The surface this binder covers spans strands, loops and a helical stretch of the Activator of HSP90 ATPase from Sphingobium cloacae, and it mixes charged side chains with hydrophobic ones. The binder is a nanobody. Nothing here is measured in a lab: every structure is computed, and each outcome is a model's judgement of the interface.

Target: MECKVVKLDLCPGGGFETRMREDGGEFRPHVEGCFLEILPEARLVFTTVLTEGWRPAEPWLALTAIITFEAEGGGTRYSARVLHRNAADSKKHEDMGFQEGWGTAIDQLAAFVGRSS

Starting nanobody: QVQLQESGGGLVQAGGSLTLSCAVSGLTLNKYVVGWFRQAPGKEREFVAAIILSVGTTYYTDSVKGRFTISRDNAKNTVFLQMNSLKPEDTAVYYCAAMPLPFAYGPPTEERFEYWGQGTQVTVSS

Predicted structure:
């Protein structure tokens, strides 16, 4: 699996869009959404229920992610907290294997934020 | 080599039932979502239903909830679409399709589904 960030507007209301492919395949839509909060070197908040410019969306999985950054030994450590509407949506995300699926996207986002700080 | 092959289409009277089957080969089941799309004459292809093959969680478009049921047979690598209480507006070519799980965050659009069957015609007469 290869993940590519195609939009990264690091501001409230800014779009975040990724595409992914299997090896040798075509890049296809992956994550789409909107930033709610940008605190440099500290925290990003992102949701799938809005798209660029605060426009309402209809995601297959509605969520808000809170990504926190801390300095650690000359680098940056991040953590992510994912909020779902209810237990049923949390179960859907768990069924999708969200720990593996989110890892690539969050790592790329953290790398962008670390470089711009 | 991934193969998706639909069967079970045909002509049925309004109020009747049909079961569609999709035989799936060449995929690692626990890494995919299998779904059904349909395309009526002169319309865009639309999402109908999907199932996560590993755990059996299902999803439906609103217009078929309560009438259609998607299921799988773990031993036979087959996905079924049971269509009950059929209406003339259900007339379409029905397609089986597969999407890798990491793509399941956004709407189940055609672009997210990588593999497609050839389609089977369902005609519902009044």
């Amino acid at each position: 699996m290869e993940c590519k960030v195609v939009k990264l507007d690091l501001c409230p209301g800014g779009g975040f869009e990724t595409r992914m492919r299997e090896d040798g395949g075509e890049f296809r839509p992956h994550v789409e959404g909107c930033f709610l909060e940008i605190l440099p070197e500290a925290r990003l908040v992102f949701t799938t229920v809005l798209t660029e410019g605060w426009r309402p969306a209809e995601p297959w999985l509605a969520l808000t992610a809170i990504i926190t950054f801390e300095a650690e030994g000359g680098g940056t450590r991040y953590s992510a907290r994912v909020l779902h509407r209810n237990a049923a949506d949390s179960k859907k995300h768990e069924d999708m294997g969200f720990q593996e699926g989110w890892g690539t996207a969050i790592d790329q986002l953290a790398a962008f934020v670390g470089r711009s700080s | 080599q991934v193969q998706l092959q639909e069967s079970g289409g045909g002509l049925v009277q309004a109020g009747g039932s049909l079961t569609l089957s999709c035989a799936v080969s060449g995929l690692t089941l626990n890494k995919y979502v299998v779904g059904w799309f349909r395309q009526a004459p002169g319309k865009e292809r639309e999402f109908v239903a999907a199932i996560i093959l590993s755990v059996g969680t299902t999803y439906y478009t609103d217009s078929v909830k309560g009438r259609f049921t998607i299921s799988r047979d773990n031993a036979k690598n087959t996905v079924f679409l049971q269509m009950n209480s059929l209406k003339p507006e259900d007339t379409a070519v029905y397609y089986c399709a597969a999407m890798p799980l990491p793509f399941a965050y956004g709407p189940p659009t055609e672009e997210r589904f990588e593999y497609w069957g050839q389609g089977t015609q369902v005609t519902v007469s009044s």

Residues are numbered sequentially along each chain, without an antibody numbering scheme. Each round mutates the working design, the best nanobody so far, and is compared with it.

Round 1. What is the expected effect of Y32->H and F103->E on binding?

Prediction: Binding is expected to diminish. Y32 in CDR1 hydrogen-bonds to target E22, while F103 in CDR3 rests against target M20, R28 and P29. The mutant cannot be placed reliably on the target. Glutamate may suit that partly nonpolar patch poorly, but either mutation could be responsible.

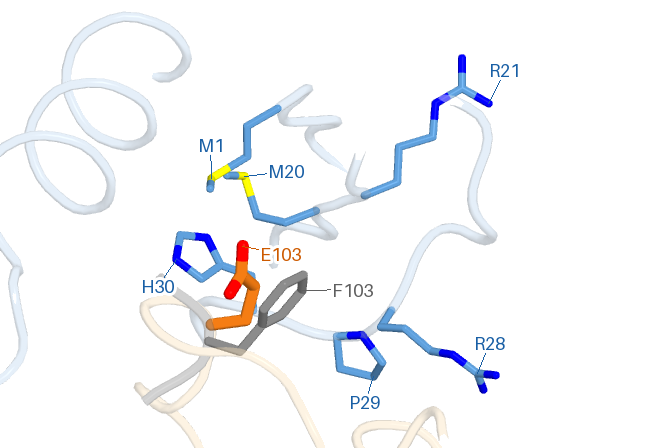
F103->E beside target M20, R28 and P29, with the old side chain gray, the new one orange and target residues blue. These views use one predicted model apiece and draw its polar contacts as dashes; the text goes by what most predictions agree on, which may be fewer bonds.

Round 2. Would L101->Y and F103->Q make this nanobody worse or better at binding?

Prediction: Worse. L101 in CDR3 lies against target M96, a pairing of flexible hydrophobic side chains. Tyrosine is bulkier, and glutamine removes the ring at 103. The model finds no convincing arrangement, and the two effects cannot be separated.

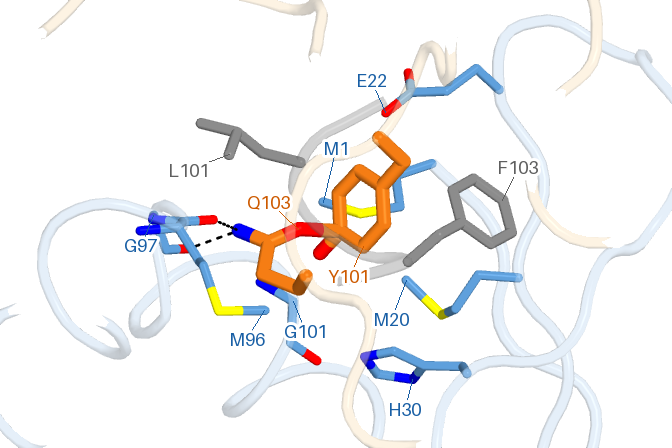
F103->Q and L101->Y near target M20, H30 and M96.

Round 3. What happens to binding when the nanobody carries M99->L and Y105->L?

Prediction: Binding probably deteriorates. In CDR3, M99 touches target W60, and Y105 nestles among target H30, V31, L61, L63, H93, M96 and W102, hydrogen-bonding to H93 and W102. Leucine lacks the reach and hydroxyl to do the same, which may help explain why the mutant's position becomes uncertain.

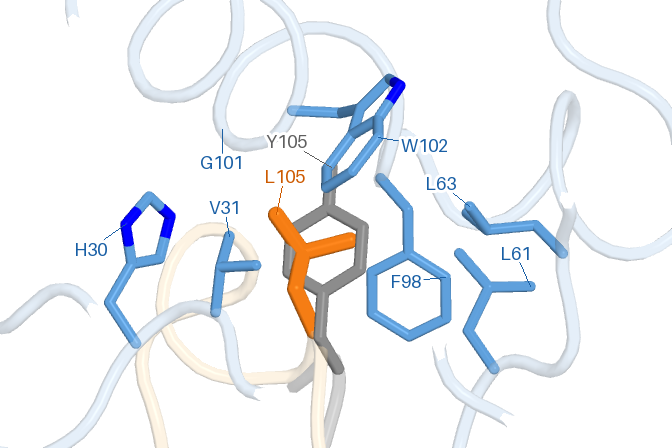
Y105->L among target H30, V31, L61, L63 and W102.

Round 4. Is binding worse or better with M99->I?

Prediction: Worse. This mutation alone leaves the modelled complex in doubt. Both leucine and isoleucine are branched, so the slender, flexible methionine may fit more easily beside target W60.

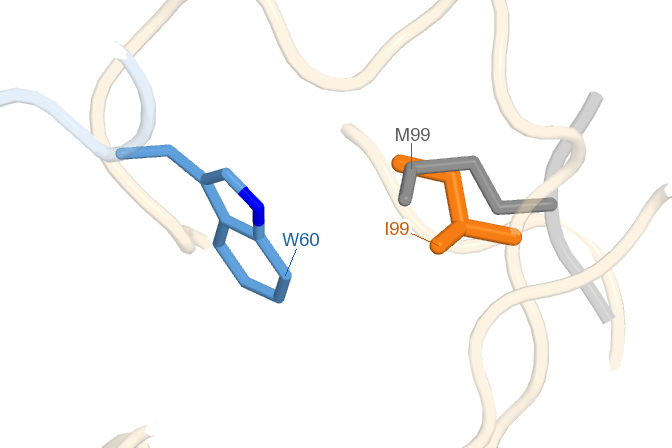
M99->I next to target W60.

Round 5. How are Y59->I and F103->Y expected to affect binding?

Prediction: They are expected to weaken it. Y59 in CDR2 leans on target W60 and K92, and isoleucine gives up its flat ring. Position 103 only gains a hydroxyl. With no dependable structure, the cause stays open.

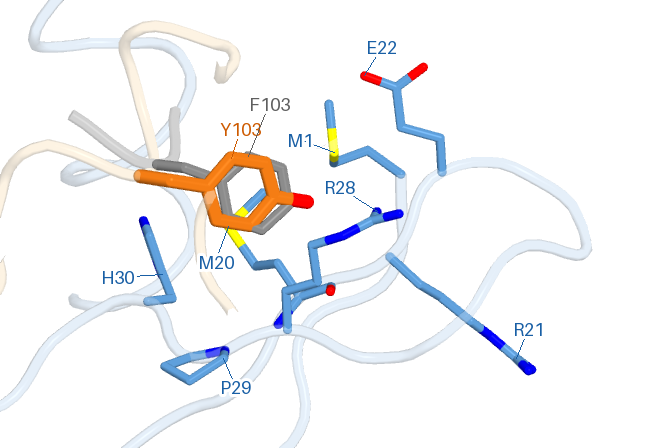
F103->Y near target M20, R28 and P29.

Round 6. Would T57->A and G106->S make the nanobody a worse binder or a better one?

Prediction: Worse. T57 in CDR2 has no consistent target contact, and G106 in CDR3 only grazes target H30 and W60. These sparse contacts do not explain why the model fails to settle on a complex.

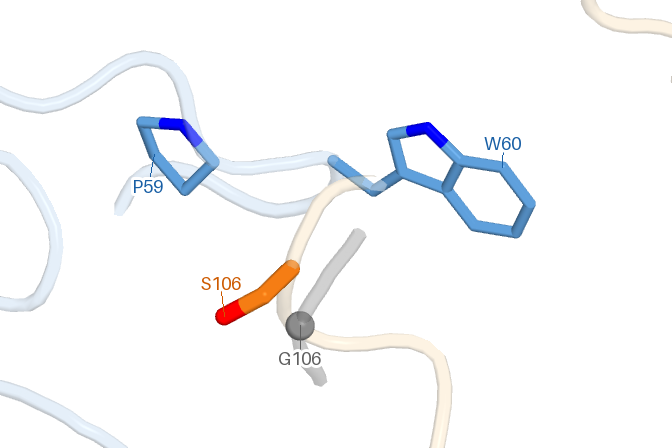
G106->S beside target P59 and W60.

Round 7. What happens to binding with Y59->L and L101->F?

Prediction: It probably deteriorates. One ring is removed beside target W60 and K92, and another is added beside target M96. Both positions stay hydrophobic, so shape may matter, though the mutant's placement is too uncertain to tell.

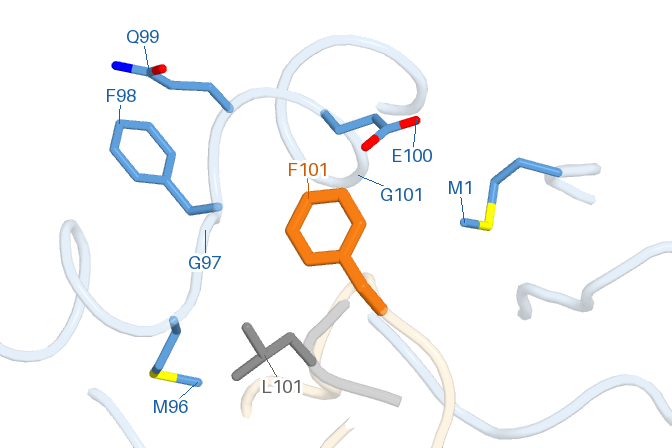
L101->F near target M96, G97 and F98.

Round 8. Is binding worse or better with R112->F?

Prediction: Worse. R112 in CDR3 lies against target P29 and hydrogen-bonds to the backbone of target P29 and H30. Phenylalanine cannot donate such bonds, a plausible reason that no trustworthy complex emerges.

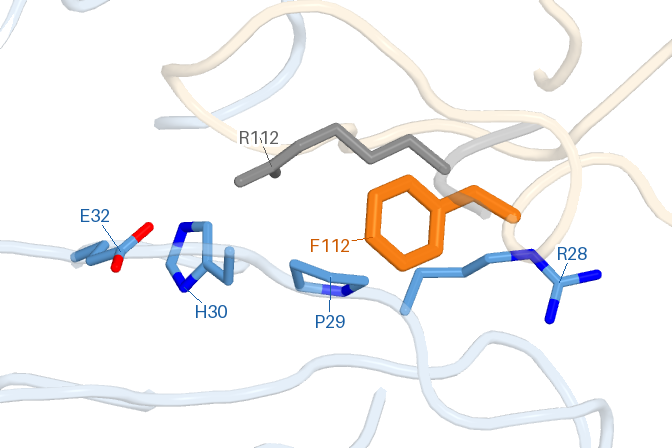
R112->F near target R28, P29 and H30.

Round 9. What effect should Y105->P and P107->F have on binding?

Prediction: Binding is expected to diminish. Y105 also pairs its backbone with that of target W60 and L61, and proline lacks both the ring's reach and a backbone NH. P107, also in CDR3, merely brushes target E58, P59 and W60. The mutant cannot be positioned with confidence, and losing the tyrosine is the likelier cause.

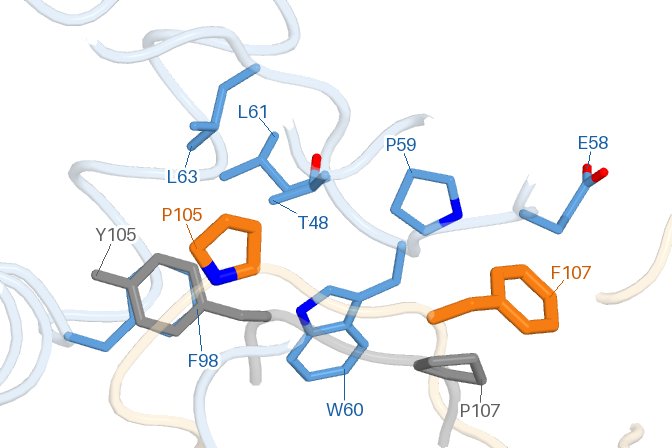
Y105->P and P107->F around target P59, W60, L61 and L63.

Round 10. Would G106->N make binding worse or better?

Prediction: Worse. Asparagine adds a short polar side chain where glycine hardly reaches target H30 and W60. The resulting model is too unsure to show what it would touch.

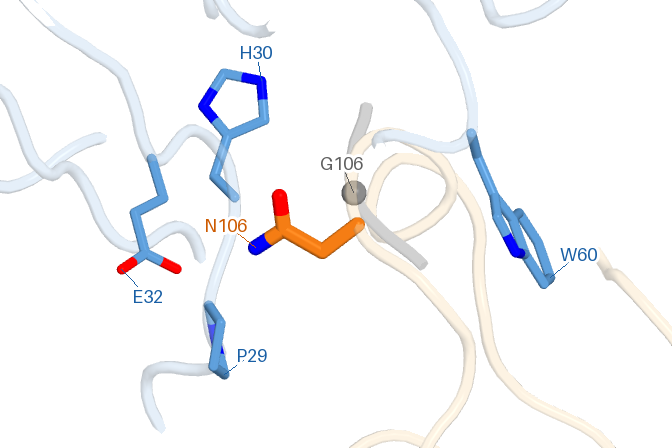
G106->N near target P29, H30, E32 and W60.

Round 11. What happens to binding when the nanobody carries G106->D?

Prediction: Binding probably deteriorates, again without a credible structure. Nearby target E32 could repel aspartate, but neutral asparagine also does badly, so a poor fit for short polar groups is the broader inference. The working design is still the starting sequence.

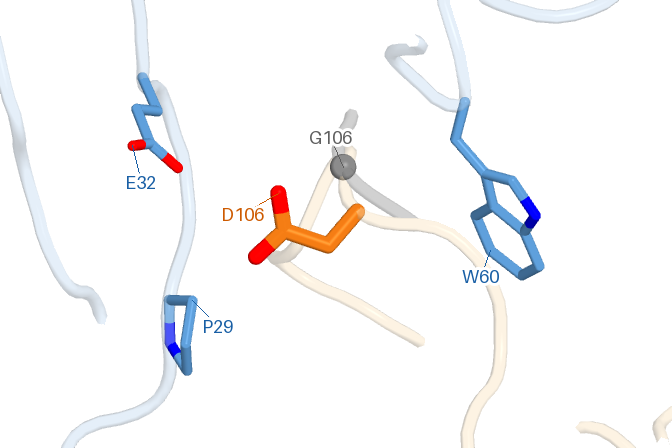
G106->D near target P29, E32 and W60.

Round 12. Is binding worse or better with P100->R and Y115->H?

Prediction: Better. In CDR3, P100 simply touches target E22, whereas R100 forms a salt bridge with it and also reaches target M1. Position 115 only skims target E22, before and after. Charge pairing is an appealing explanation, though neither mutation is tested alone. Both enter the working design.

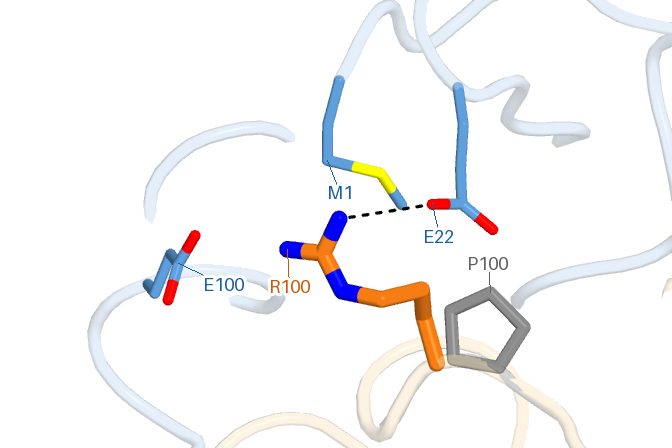
P100->R with target M1, E22 and E100.

Round 13. What is the expected effect of V55->G and P107->I?

Prediction: Binding is expected to diminish sharply. V55 in CDR2 rests on target D95, and P107 lightly touches target E58 and W60. Glycine removes a side chain and isoleucine removes proline's backbone constraint, so both loops may loosen. The model cannot place this mutant securely, and the working design stands.

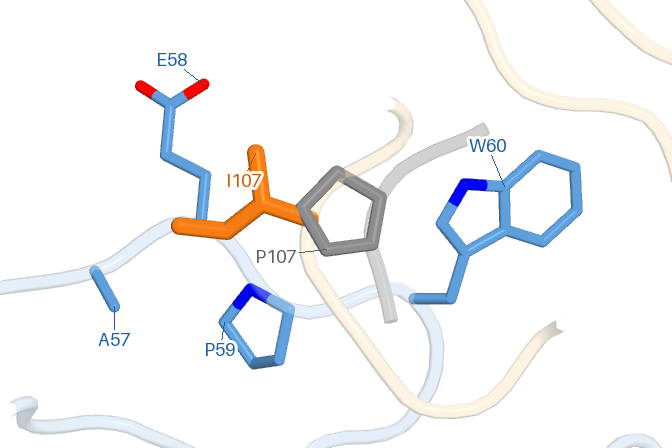
P107->I beside target E58, P59 and W60.

Round 14. Would P102->E and G106->L make the nanobody worse or better at binding?

Prediction: Better. In CDR3, E102 keeps proline's contacts with target M1 and M20 and its backbone hydrogen bond to target H30. L106 sits against target P29, H30 and E32, where glycine offers almost nothing. A longer nonpolar side chain may succeed where serine, asparagine and aspartate do not, but E102 could also be responsible.

Elsewhere, binder L101 gains contact with target D95, binder P107 with target P59, and binder E114 forms a salt bridge with target R28. The salt bridge from binder R100 to target E22 disappears, as do hydrogen bonds from binder T57 to target D95 and binder R112 to the target H30 backbone. Both mutations are carried forward.

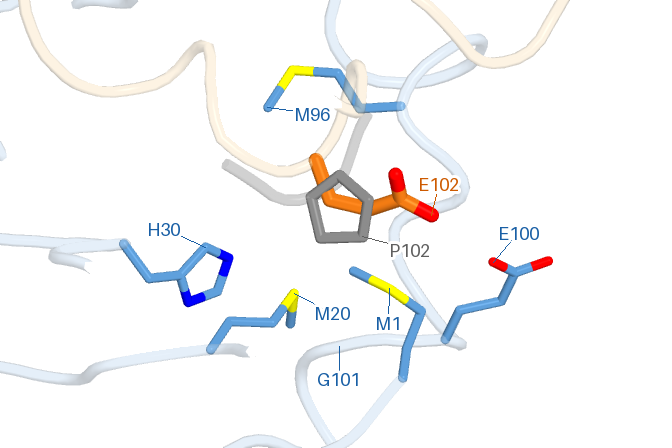
P102->E near target M1, M20 and H30.

Round 15. What happens to binding when the nanobody carries E114->R?

Prediction: Binding probably improves. This CDR3 position gives up its salt bridge with target R28 and lies against target E22 instead. A positive side chain may suit that acidic neighbor, although no new salt bridge appears.

Other contacts shift too. Binder K31 and S54 gain hydrogen bonds to target D95, the former to its backbone, and binder I52 meets target W60. Binder Y32 loses its hydrogen bond to target E22, binder M99 leaves target W60, and binder A104 leaves target M96. The gain may reflect this wider resettling, and the mutation is kept.

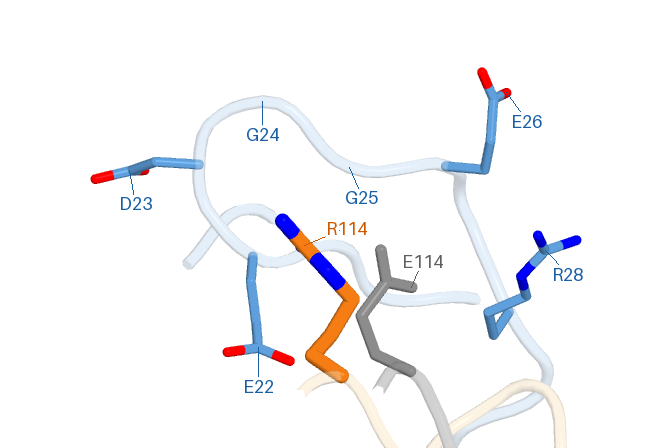
E114->R near target E22, D23 and R28.

The best design overall carries P100->R, P102->E, G106->L, E114->R and Y115->H. Its predicted binding is far better than that of the starting nanobody, and its interface is modelled with confidence.

Final nanobody: QVQLQESGGGLVQAGGSLTLSCAVSGLTLNKYVVGWFRQAPGKEREFVAAIILSVGTTYYTDSVKGRFTISRDNAKNTVFLQMNSLKPEDTAVYYCAAMRLEFAYLPPTEERFRHWGQGTQVTVSS

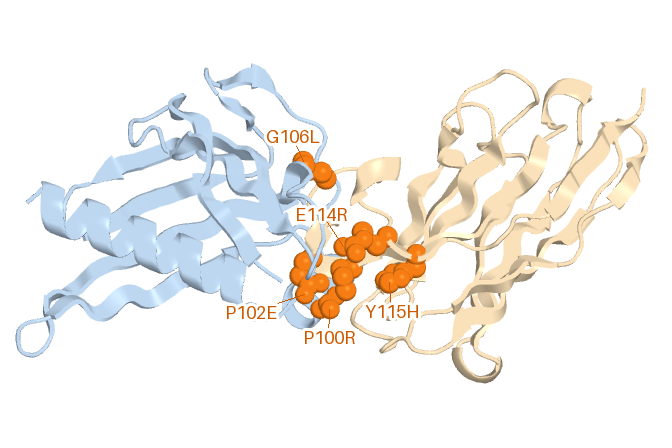
The whole final complex, with the target pale blue, the nanobody pale orange and side chains that differ from the start as orange spheres.

The predictions favor an interface carried mainly by CDR3. Binder Y105 supplies a large ring among target V31, L61, L63 and M96, a hydrogen bond to target H93, and backbone pairing with target W60 and L61. Binder V33, I52, Y59, A104 and P108 surround target W60 with largely nonpolar surfaces, while binder F103 covers target M20 and R28 and binder L101 meets target M96. Around these, the favored design has arginines at 100 and 114 facing target E22, leucine at 106 against target P29 and H30, and hydrogen-bond donors from CDR1 and CDR2 toward target D95.

Single mutations argue against isoleucine at binder position 99, phenylalanine at 112, and asparagine or aspartate at 106. The predictions also favor leaving binder V55, Y59, L101, F103, Y105 and P107 alone, though that evidence comes only from paired mutations.